The target is a Clp R domain-containing protein from the Parcubacteria group.

Target sequence: MFKLFSKKSSPSVTKTLSWDPTASQALEKALSQAPVPSALKGTVRKQLTKAAENQARLVDHDTVTAEDLMQGLLAKMPANLRSKIEQAAQKGPAGMKDLEDELRQK

Starting minibinder: NEEEEEAEERAVRMIVLLPLLIIKESNGNIGRGVLAFVVILMADDDDDEEEAEEAIKEVEEYIKKAENQ

Predicted complex (target, then binder):
């Protein structure tokens, strides 16, 4: 009889965290829009998932949020890239779109 | 819920912008920019050092084949 739930304290070893639907949708949309070949999308998805979960664990979240995904990724970036993204973000959604449009032009 | 929708949009734009910035620093070379992005993503993981080196090598060979044809 296993009504005794002492085994419920499973180690936080291999189970992935729960994900907000918002975070999952952001990850998939970004993969579809990013300039990453299909062959590498699996690798990029895996690494972004790891970064987001590491960030969520660091801030003691049970569920990965879109902000955890963002912050986890930024934490891996060199400071100059972080600064450029943060500067654009301070201008609001229009600022980030303007930067994206500039970068996509040849 | 407006705050969740704004957070989603910010995350999407940022994830798209990072590889674009790296591609620009690679003189518009998409293959090298994407490689650099993947390397940066894999650099934090101590278990990935050997795997990252192999992955980088495979991707570089794939890109060189495409460029040399």

All structures and binding outcomes here are computational predictions, and none has been measured.

Round 1 takes the starting design as the template and introduces Val16Tyr, Leu18Gly, Pro19Ala and Asp44Pro. Binder Val16 touches target Ala30, Gln33 and Ala34; Leu18 touches target Leu73, Met77 and Ile85; Pro19 meets target Pro35; and Asp44 grazes target Lys76. Predicted binding is greatly reduced, with no reliable pose. Glycine probably empties a hydrophobic site and weakens the helix, while tyrosine may crowd the alanines.

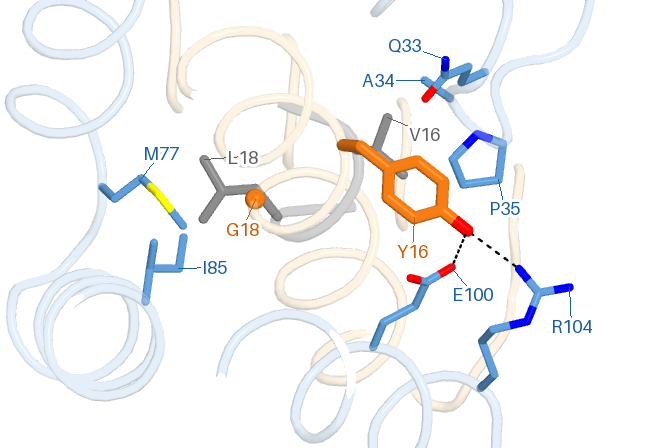
Val16Tyr and Leu18Gly near target Gln33, Ala34, Met77 and Ile85, with old side chains gray, new ones orange and target residues blue. Dashes in these pictures mark polar contacts in a single prediction; the discussion ignores those that don't recur across predictions.

Round 2 tries Ala11Ile, Leu17Lys, Val34Leu and Ile40Leu. In that order, the old residues contact the target at Met70; at Ile85, Met96, Leu99 and Glu100; at Pro37; and at Met77 and Pro78. The variant underperforms in silico. Ile11 adds contacts and both leucines keep theirs, but Lys17 gives up target Ile85 and Leu99 while pairing with Glu100. The salt bridge may not repay the lost hydrophobic packing.

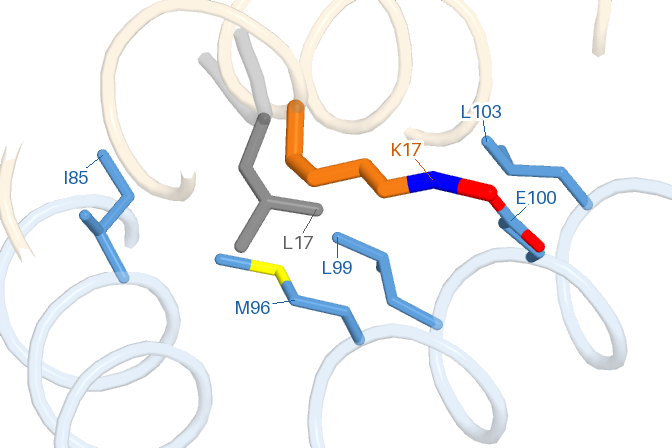
Leu17Lys among target Ile85, Met96, Leu99 and Glu100.

Round 3 combines Glu8Ile, Arg13Ile, Lys24Asn and Asp44Met. Binder Glu8 and Arg13 form salt bridges with target Lys29 and Glu100, while Lys24 touches target Leu103 and Asp44 grazes Lys76. Predicted binding is reduced. Asn24 gains a hydrogen bond to target Lys106 and Met44 rests on Lys76 and Met77, but both salt bridges disappear, which is the likely cost.

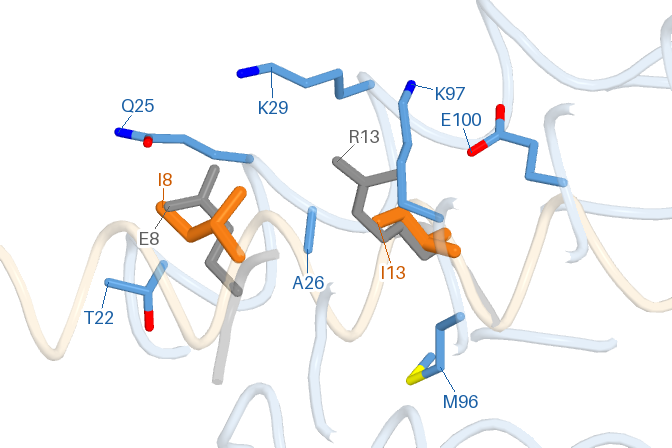
Glu8Ile and Arg13Ile with target Ala26, Lys29, Met96 and Glu100.

In round 4 the mutations are Ala11Gln, Val12Ala, Leu17Phe and Met42Asp. Ala11 sits against target Met70, Val12 against Ala26, Lys29 and Ala30, Leu17 in the Ile85 pocket, and Met42 against Gln47. The design underperforms badly in silico and cannot be placed confidently. Alanine may underfill one site while phenylalanine overfills another.

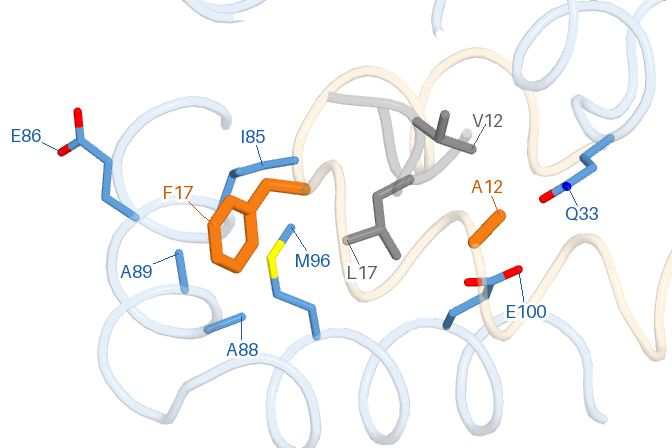
Leu17Phe and Val12Ala, overlaid on the template's pose, near target Gln33, Ile85 and Met96.

Round 5 brings Ala7Glu, Arg10Tyr, Glu25Phe and Asp45Glu. Ala7 brushes target Ala66 and Glu67, Arg10 touches Met70, and Glu25 and Asp45 pair with target Lys84 and Lys50. Predicted binding is essentially unchanged, so the template stays. Tyr10 spreads onto target Ala89, Gly92, Pro93 and Met96, Glu7 hydrogen-bonds to the Glu67 backbone, and Glu45 keeps its pairing. Phe25 trades its salt bridge for contact with target Leu81, so gains and losses may cancel.

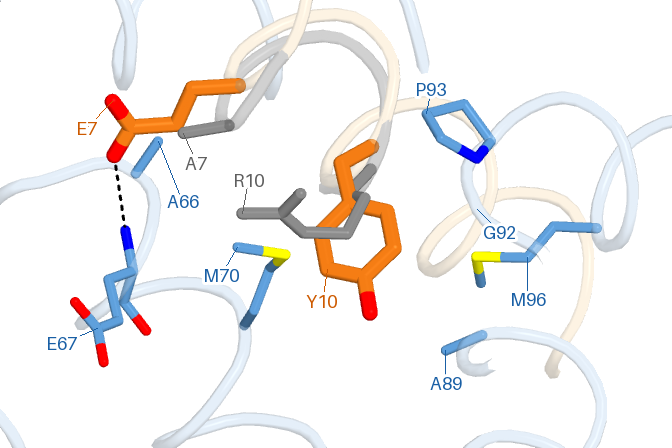
Arg10Tyr and Ala7Glu beside target Ala66, Glu67, Met70, Ala89 and Pro93.

Round 6 tests Glu8Tyr, Leu17Ala, Leu41Lys and Asp48Arg. Glu8 pairs with target Lys29, Leu17 fills its pocket, Leu41 touches target Val44 and Gln47, and Asp48 lies near Lys50. Predicted binding falls sharply and the pose becomes uncertain. Alanine probably leaves a cavity, and the two new positive charges may be repelled by target Lys50 and Lys76.

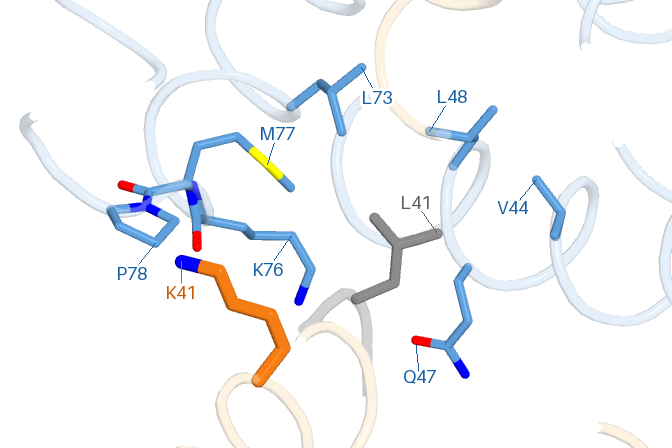
Leu41Lys, overlaid on the template's pose, near target Val44, Gln47, Leu48 and Lys76.

Round 7 makes Glu8Gln, Arg10Ile, Leu20Phe and Lys24Leu along the binder's first helix. Glu8 and Arg10 meet target Lys29 and Met70, Leu20 lies against target Pro35, Leu103 and Arg104, and Lys24 shares Leu103. This variant underperforms heavily in silico, without a dependable pose. Lost charge at position 8 or added bulk at 20 could be responsible.

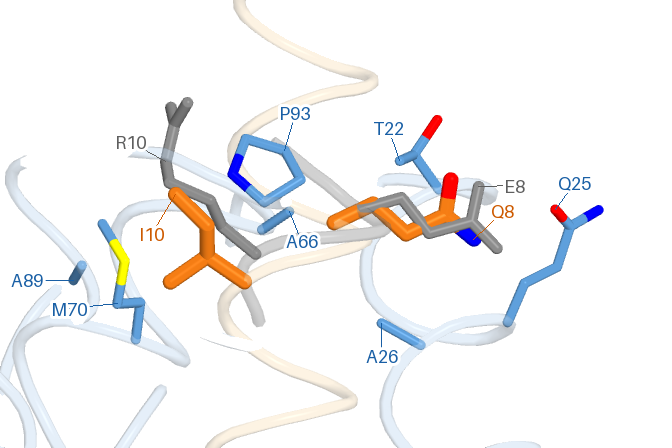
Glu8Gln and Arg10Ile near target Thr22, Ala26, Met70 and Ala89.

Round 8 carries Met14Leu, Leu17Tyr, Glu25Gln and Leu41Gln. Met14 nests among target Met70, Leu73, Leu74 and Ile85, next to the pocket holding Leu17. Glu25 pairs with target Lys84, and Leu41 touches Val44 and Gln47. Predicted binding is much reduced, and no clear complex emerges. The adjoining pockets may not accommodate a branched leucine and a bulky tyrosine.

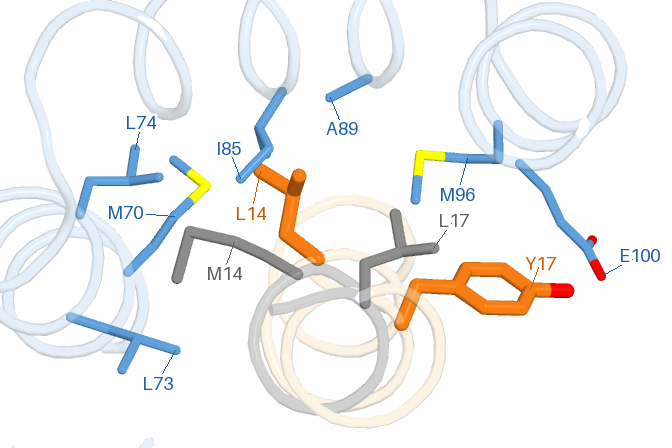
Met14Leu and Leu17Tyr among target Met70, Leu73, Ile85 and Met96.

Round 9 introduces Leu20Val, Lys24Pro, Ile30Val and Asp44Ser. Leu20 and Lys24 both touch target Leu103, while Ile30 and Asp44 only skim Pro35 and Lys76. The result is a large drop in predicted binding, with the pose unresolved. Proline lacks a backbone amide hydrogen and may disrupt the binder's main binding helix.

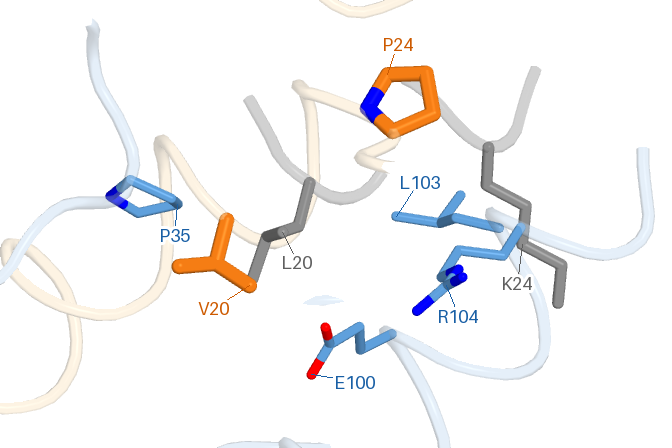
Leu20Val and Lys24Pro beside target Pro35, Leu103 and Arg104.

For round 10 the mutations are Glu4Phe, Leu17Gln, Leu20Ile and Phe37Gln. The two leucines cover the target from Ile85 to Arg104, whereas Glu4 grazes Thr22 and Phe37 grazes Val44 and Met77. The variant falls far below the template in silico and has no trustworthy pose. A polar amide in the hydrophobic pocket at binder position 17 is a plausible cause.

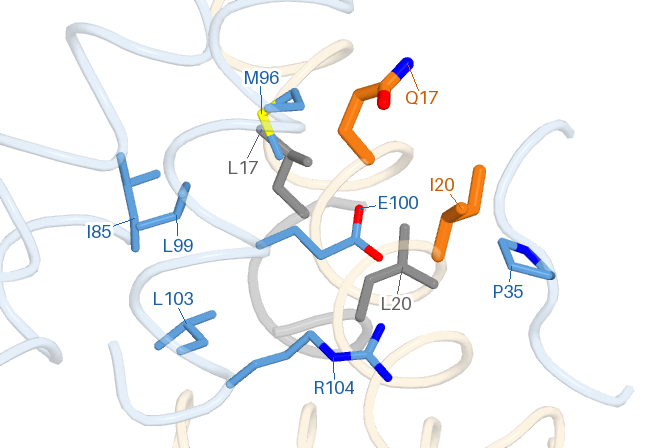
Leu17Gln and Leu20Ile with target Pro35, Ile85, Leu99 and Leu103.

Round 11 combines Arg13Met, Leu20Gln, Asp44Gln and Asp45Asn. Arg13 and Asp45 pair with target Glu100 and Lys50, Leu20 touches Pro35, Leu103 and Arg104, and Asp44 skims Lys76. Predicted binding is reduced. Gln44 and Asn45 hydrogen-bond to target Lys76 and Gln47, but Gln20 loses Arg104 and Met13 retains only Met96. As in round 3, losing the Glu100 pairing may contribute.

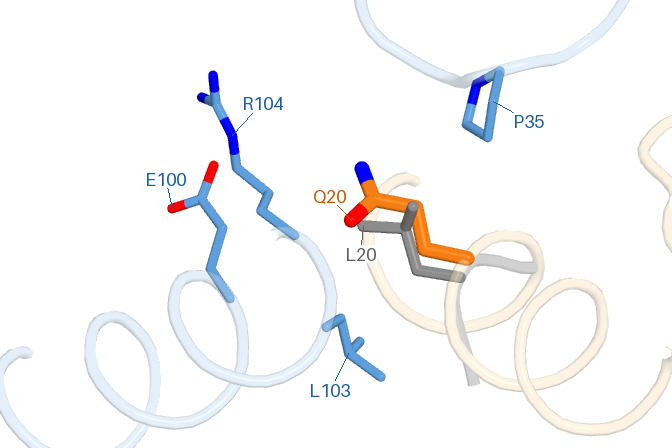
Leu20Gln near target Pro35, Glu100, Leu103 and Arg104.

Round 12 tries Glu8His, Leu17Asp, Ile22Val and Ile40Ser. Glu8 pairs with target Lys29, Leu17 occupies the Ile85 pocket, Ile22 touches target Leu81, and Ile40 covers Met77 and Pro78. Predicted binding drops steeply, leaving no credible pose. Aspartate would bury a negative charge near target Glu100, and valine and serine offer less hydrophobic surface.

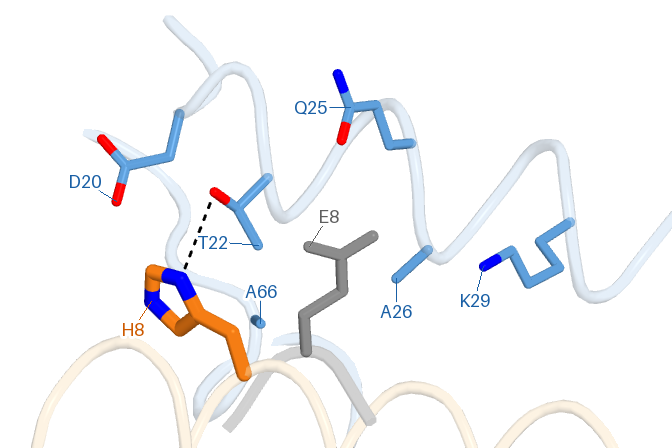
Glu8His near target Asp20, Thr22, Ala26 and Lys29.

Round 13 applies Glu8Ile, Met14Ile, Leu18Gln and Glu25Pro. The glutamates pair with target Lys29 and Lys84, and Met14 and Leu18 share Leu73 and Ile85. The design underperforms by a wide margin in silico and finds no settled pose. Glu8Ile was compatible with a pose in round 3, which points toward the altered hydrophobic core or the helical proline.

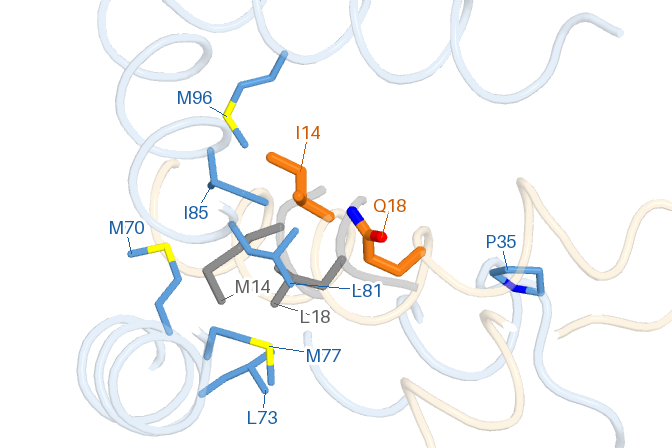
Met14Ile and Leu18Gln, overlaid on the template's pose, among target Met70, Leu73, Met77 and Ile85.

Round 14 uses Glu4Thr, Glu8Phe, Val12Ile and Val16Lys. All four old residues face the target helix running through Thr22, Ala26, Ala30 and Gln33. Predicted binding is severely reduced, and the placement is unreliable. Lysine probably suits the alanine-lined surface poorly, and phenylalanine cannot pair with target Lys29.

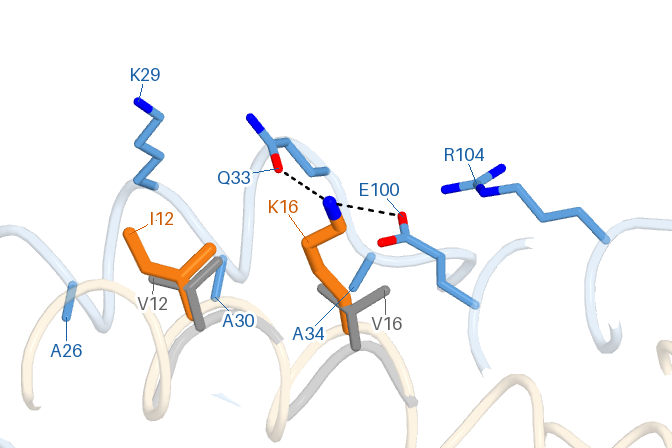
Val16Lys and Val12Ile with target Ala26, Lys29, Ala30 and Gln33.

Round 15 introduces Arg10Met, Val16Ile, Ile40Tyr and Asp45Gln. Arg10 touches target Met70; Val16 touches Ala30, Gln33 and Ala34; Ile40 covers Met77 and Pro78; and Asp45 pairs with Lys50. The variant outperforms in silico and becomes the template, with all four mutations. Met10 extends over target Ala89, Gly92, Pro93 and Met96, Ile16 adds Glu100, and Tyr40 adds Leu81, while Gln45 gives up the salt bridge. Broader packing around an intact core probably helps, although similar contacts from Tyr10 brought no net gain in round 5.

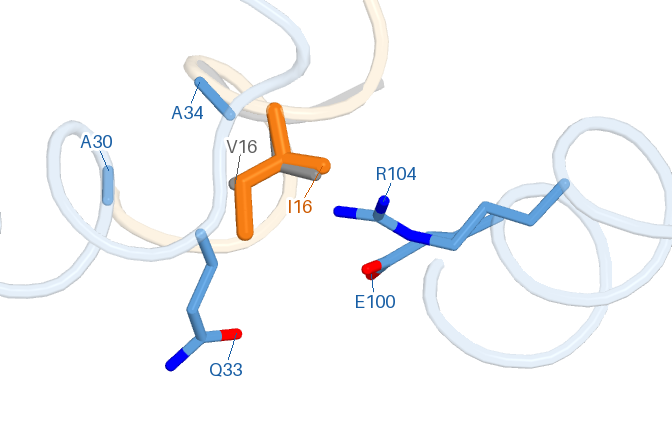
Val16Ile beside target Ala30, Gln33, Ala34 and Glu100.

Round 16 tests Lys24Glu, Ile30Pro, Tyr40Arg and Asp46Glu. In this template Lys24 grazes target Leu103, Ile30 touches Pro37, Tyr40 covers Met77, Pro78 and Leu81, and Asp46 has no lasting contact. Predicted binding is reduced. Glu24 settles against target Leu103, but Pro30 leaves the interface and Arg40 loses Leu81, so weaker hydrophobic packing by the second helix is a likely explanation.

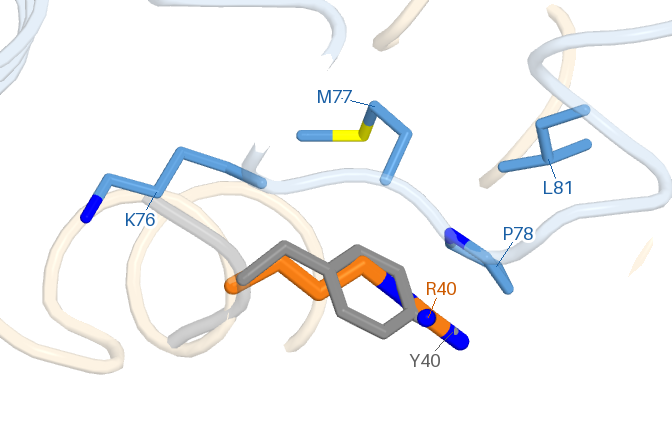
Tyr40Arg near target Lys76, Met77, Pro78 and Leu81.

Round 17 combines Lys24Glu, Met42Thr, Glu49Pro and Glu58Lys. Lys24 grazes target Leu103, Met42 touches Gln47, Glu49 has no stable partner, and Glu58 hydrogen-bonds to target Thr43. Predicted binding is greatly improved, and all four mutations enter the template. Glu24 rests on target Leu103, Thr42 keeps Gln47, and Lys58 loses the hydrogen bond; binder Gln45 and Ala55 also engage Gln47. These small shifts do not explain the size of the gain. Pro49 may stabilize the start of the third helix, but no mutation is isolated, and Lys24Glu also appeared in round 16.

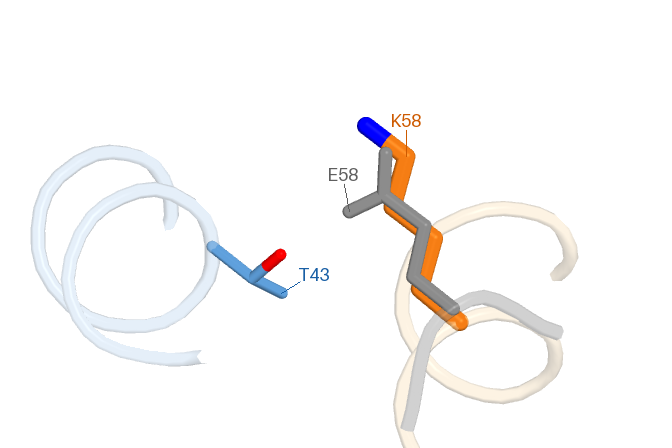
Glu58Lys next to target Thr43.

Round 18 makes Glu9Met, Ile22Val, Glu25Arg and Ile30Thr. The old residues touch target Pro93, Leu81, Asn80 and Pro37, respectively, Glu25 through a hydrogen bond. The variant strongly underperforms in silico, with no convincing pose. Arginine may be repelled by target Lys84, while valine and threonine thin the hydrophobic contacts.

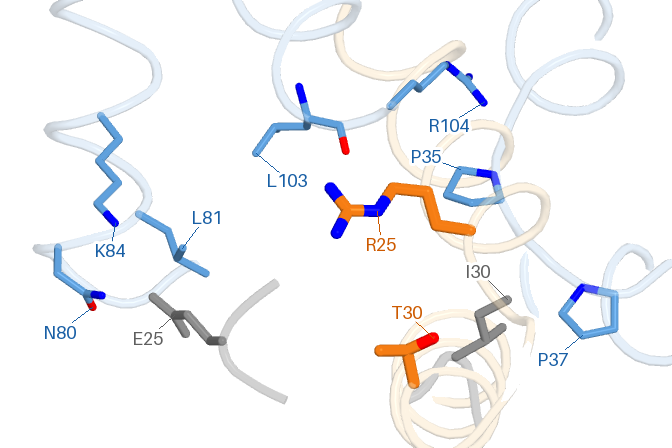
Glu25Arg and Ile30Thr, overlaid on the template's pose, near target Pro37, Asn80, Leu81 and Lys84.

The best design is the round 17 template, which carries Arg10Met, Val16Ile, Lys24Glu, Ile40Tyr, Met42Thr, Asp45Gln, Glu49Pro and Glu58Lys. It far outperforms the start in silico, with a confidently modelled interface.

Final sequence: NEEEEEAEEMAVRMIILLPLLIIEESNGNIGRGVLAFVVYLTADQDDDPEEAEEAIKKVEEYIKKAENQ

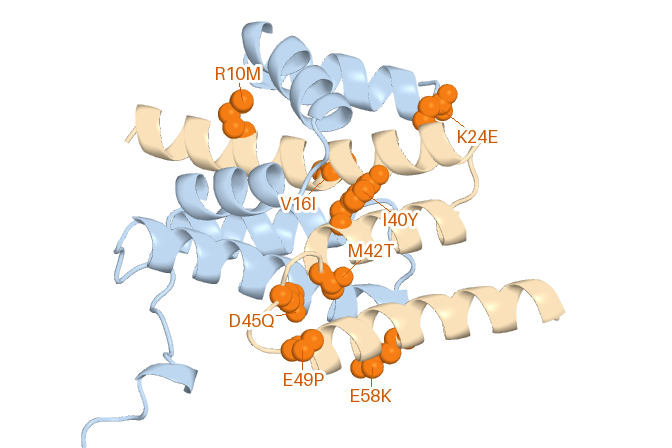
The final complex, with the target pale blue, the binder pale orange and side chains that differ from the start as orange spheres.

The predictions favor a hydrophobic first helix, with binder Met14, Leu17, Leu18 and Leu21 gathered around target Ile85, and Val12, Ile15 and Ile16 facing target Ala30. Leu20 and Ile22 extend this surface to target Leu103 and Leu81. Every variant that changes position 14, 17, 18, 20 or 22 underperforms in silico, although always alongside other mutations.

At the edges, the models favor methionine at binder position 10 and tyrosine at 40 for wider packing, arginine at 13 to pair with target Glu100, and glutamate at 8, near target Lys29. The salt bridge from binder position 45 appears dispensable. The predictions argue against polar, charged or resized side chains in the core, lysine or tyrosine at 16, and proline within the first helix.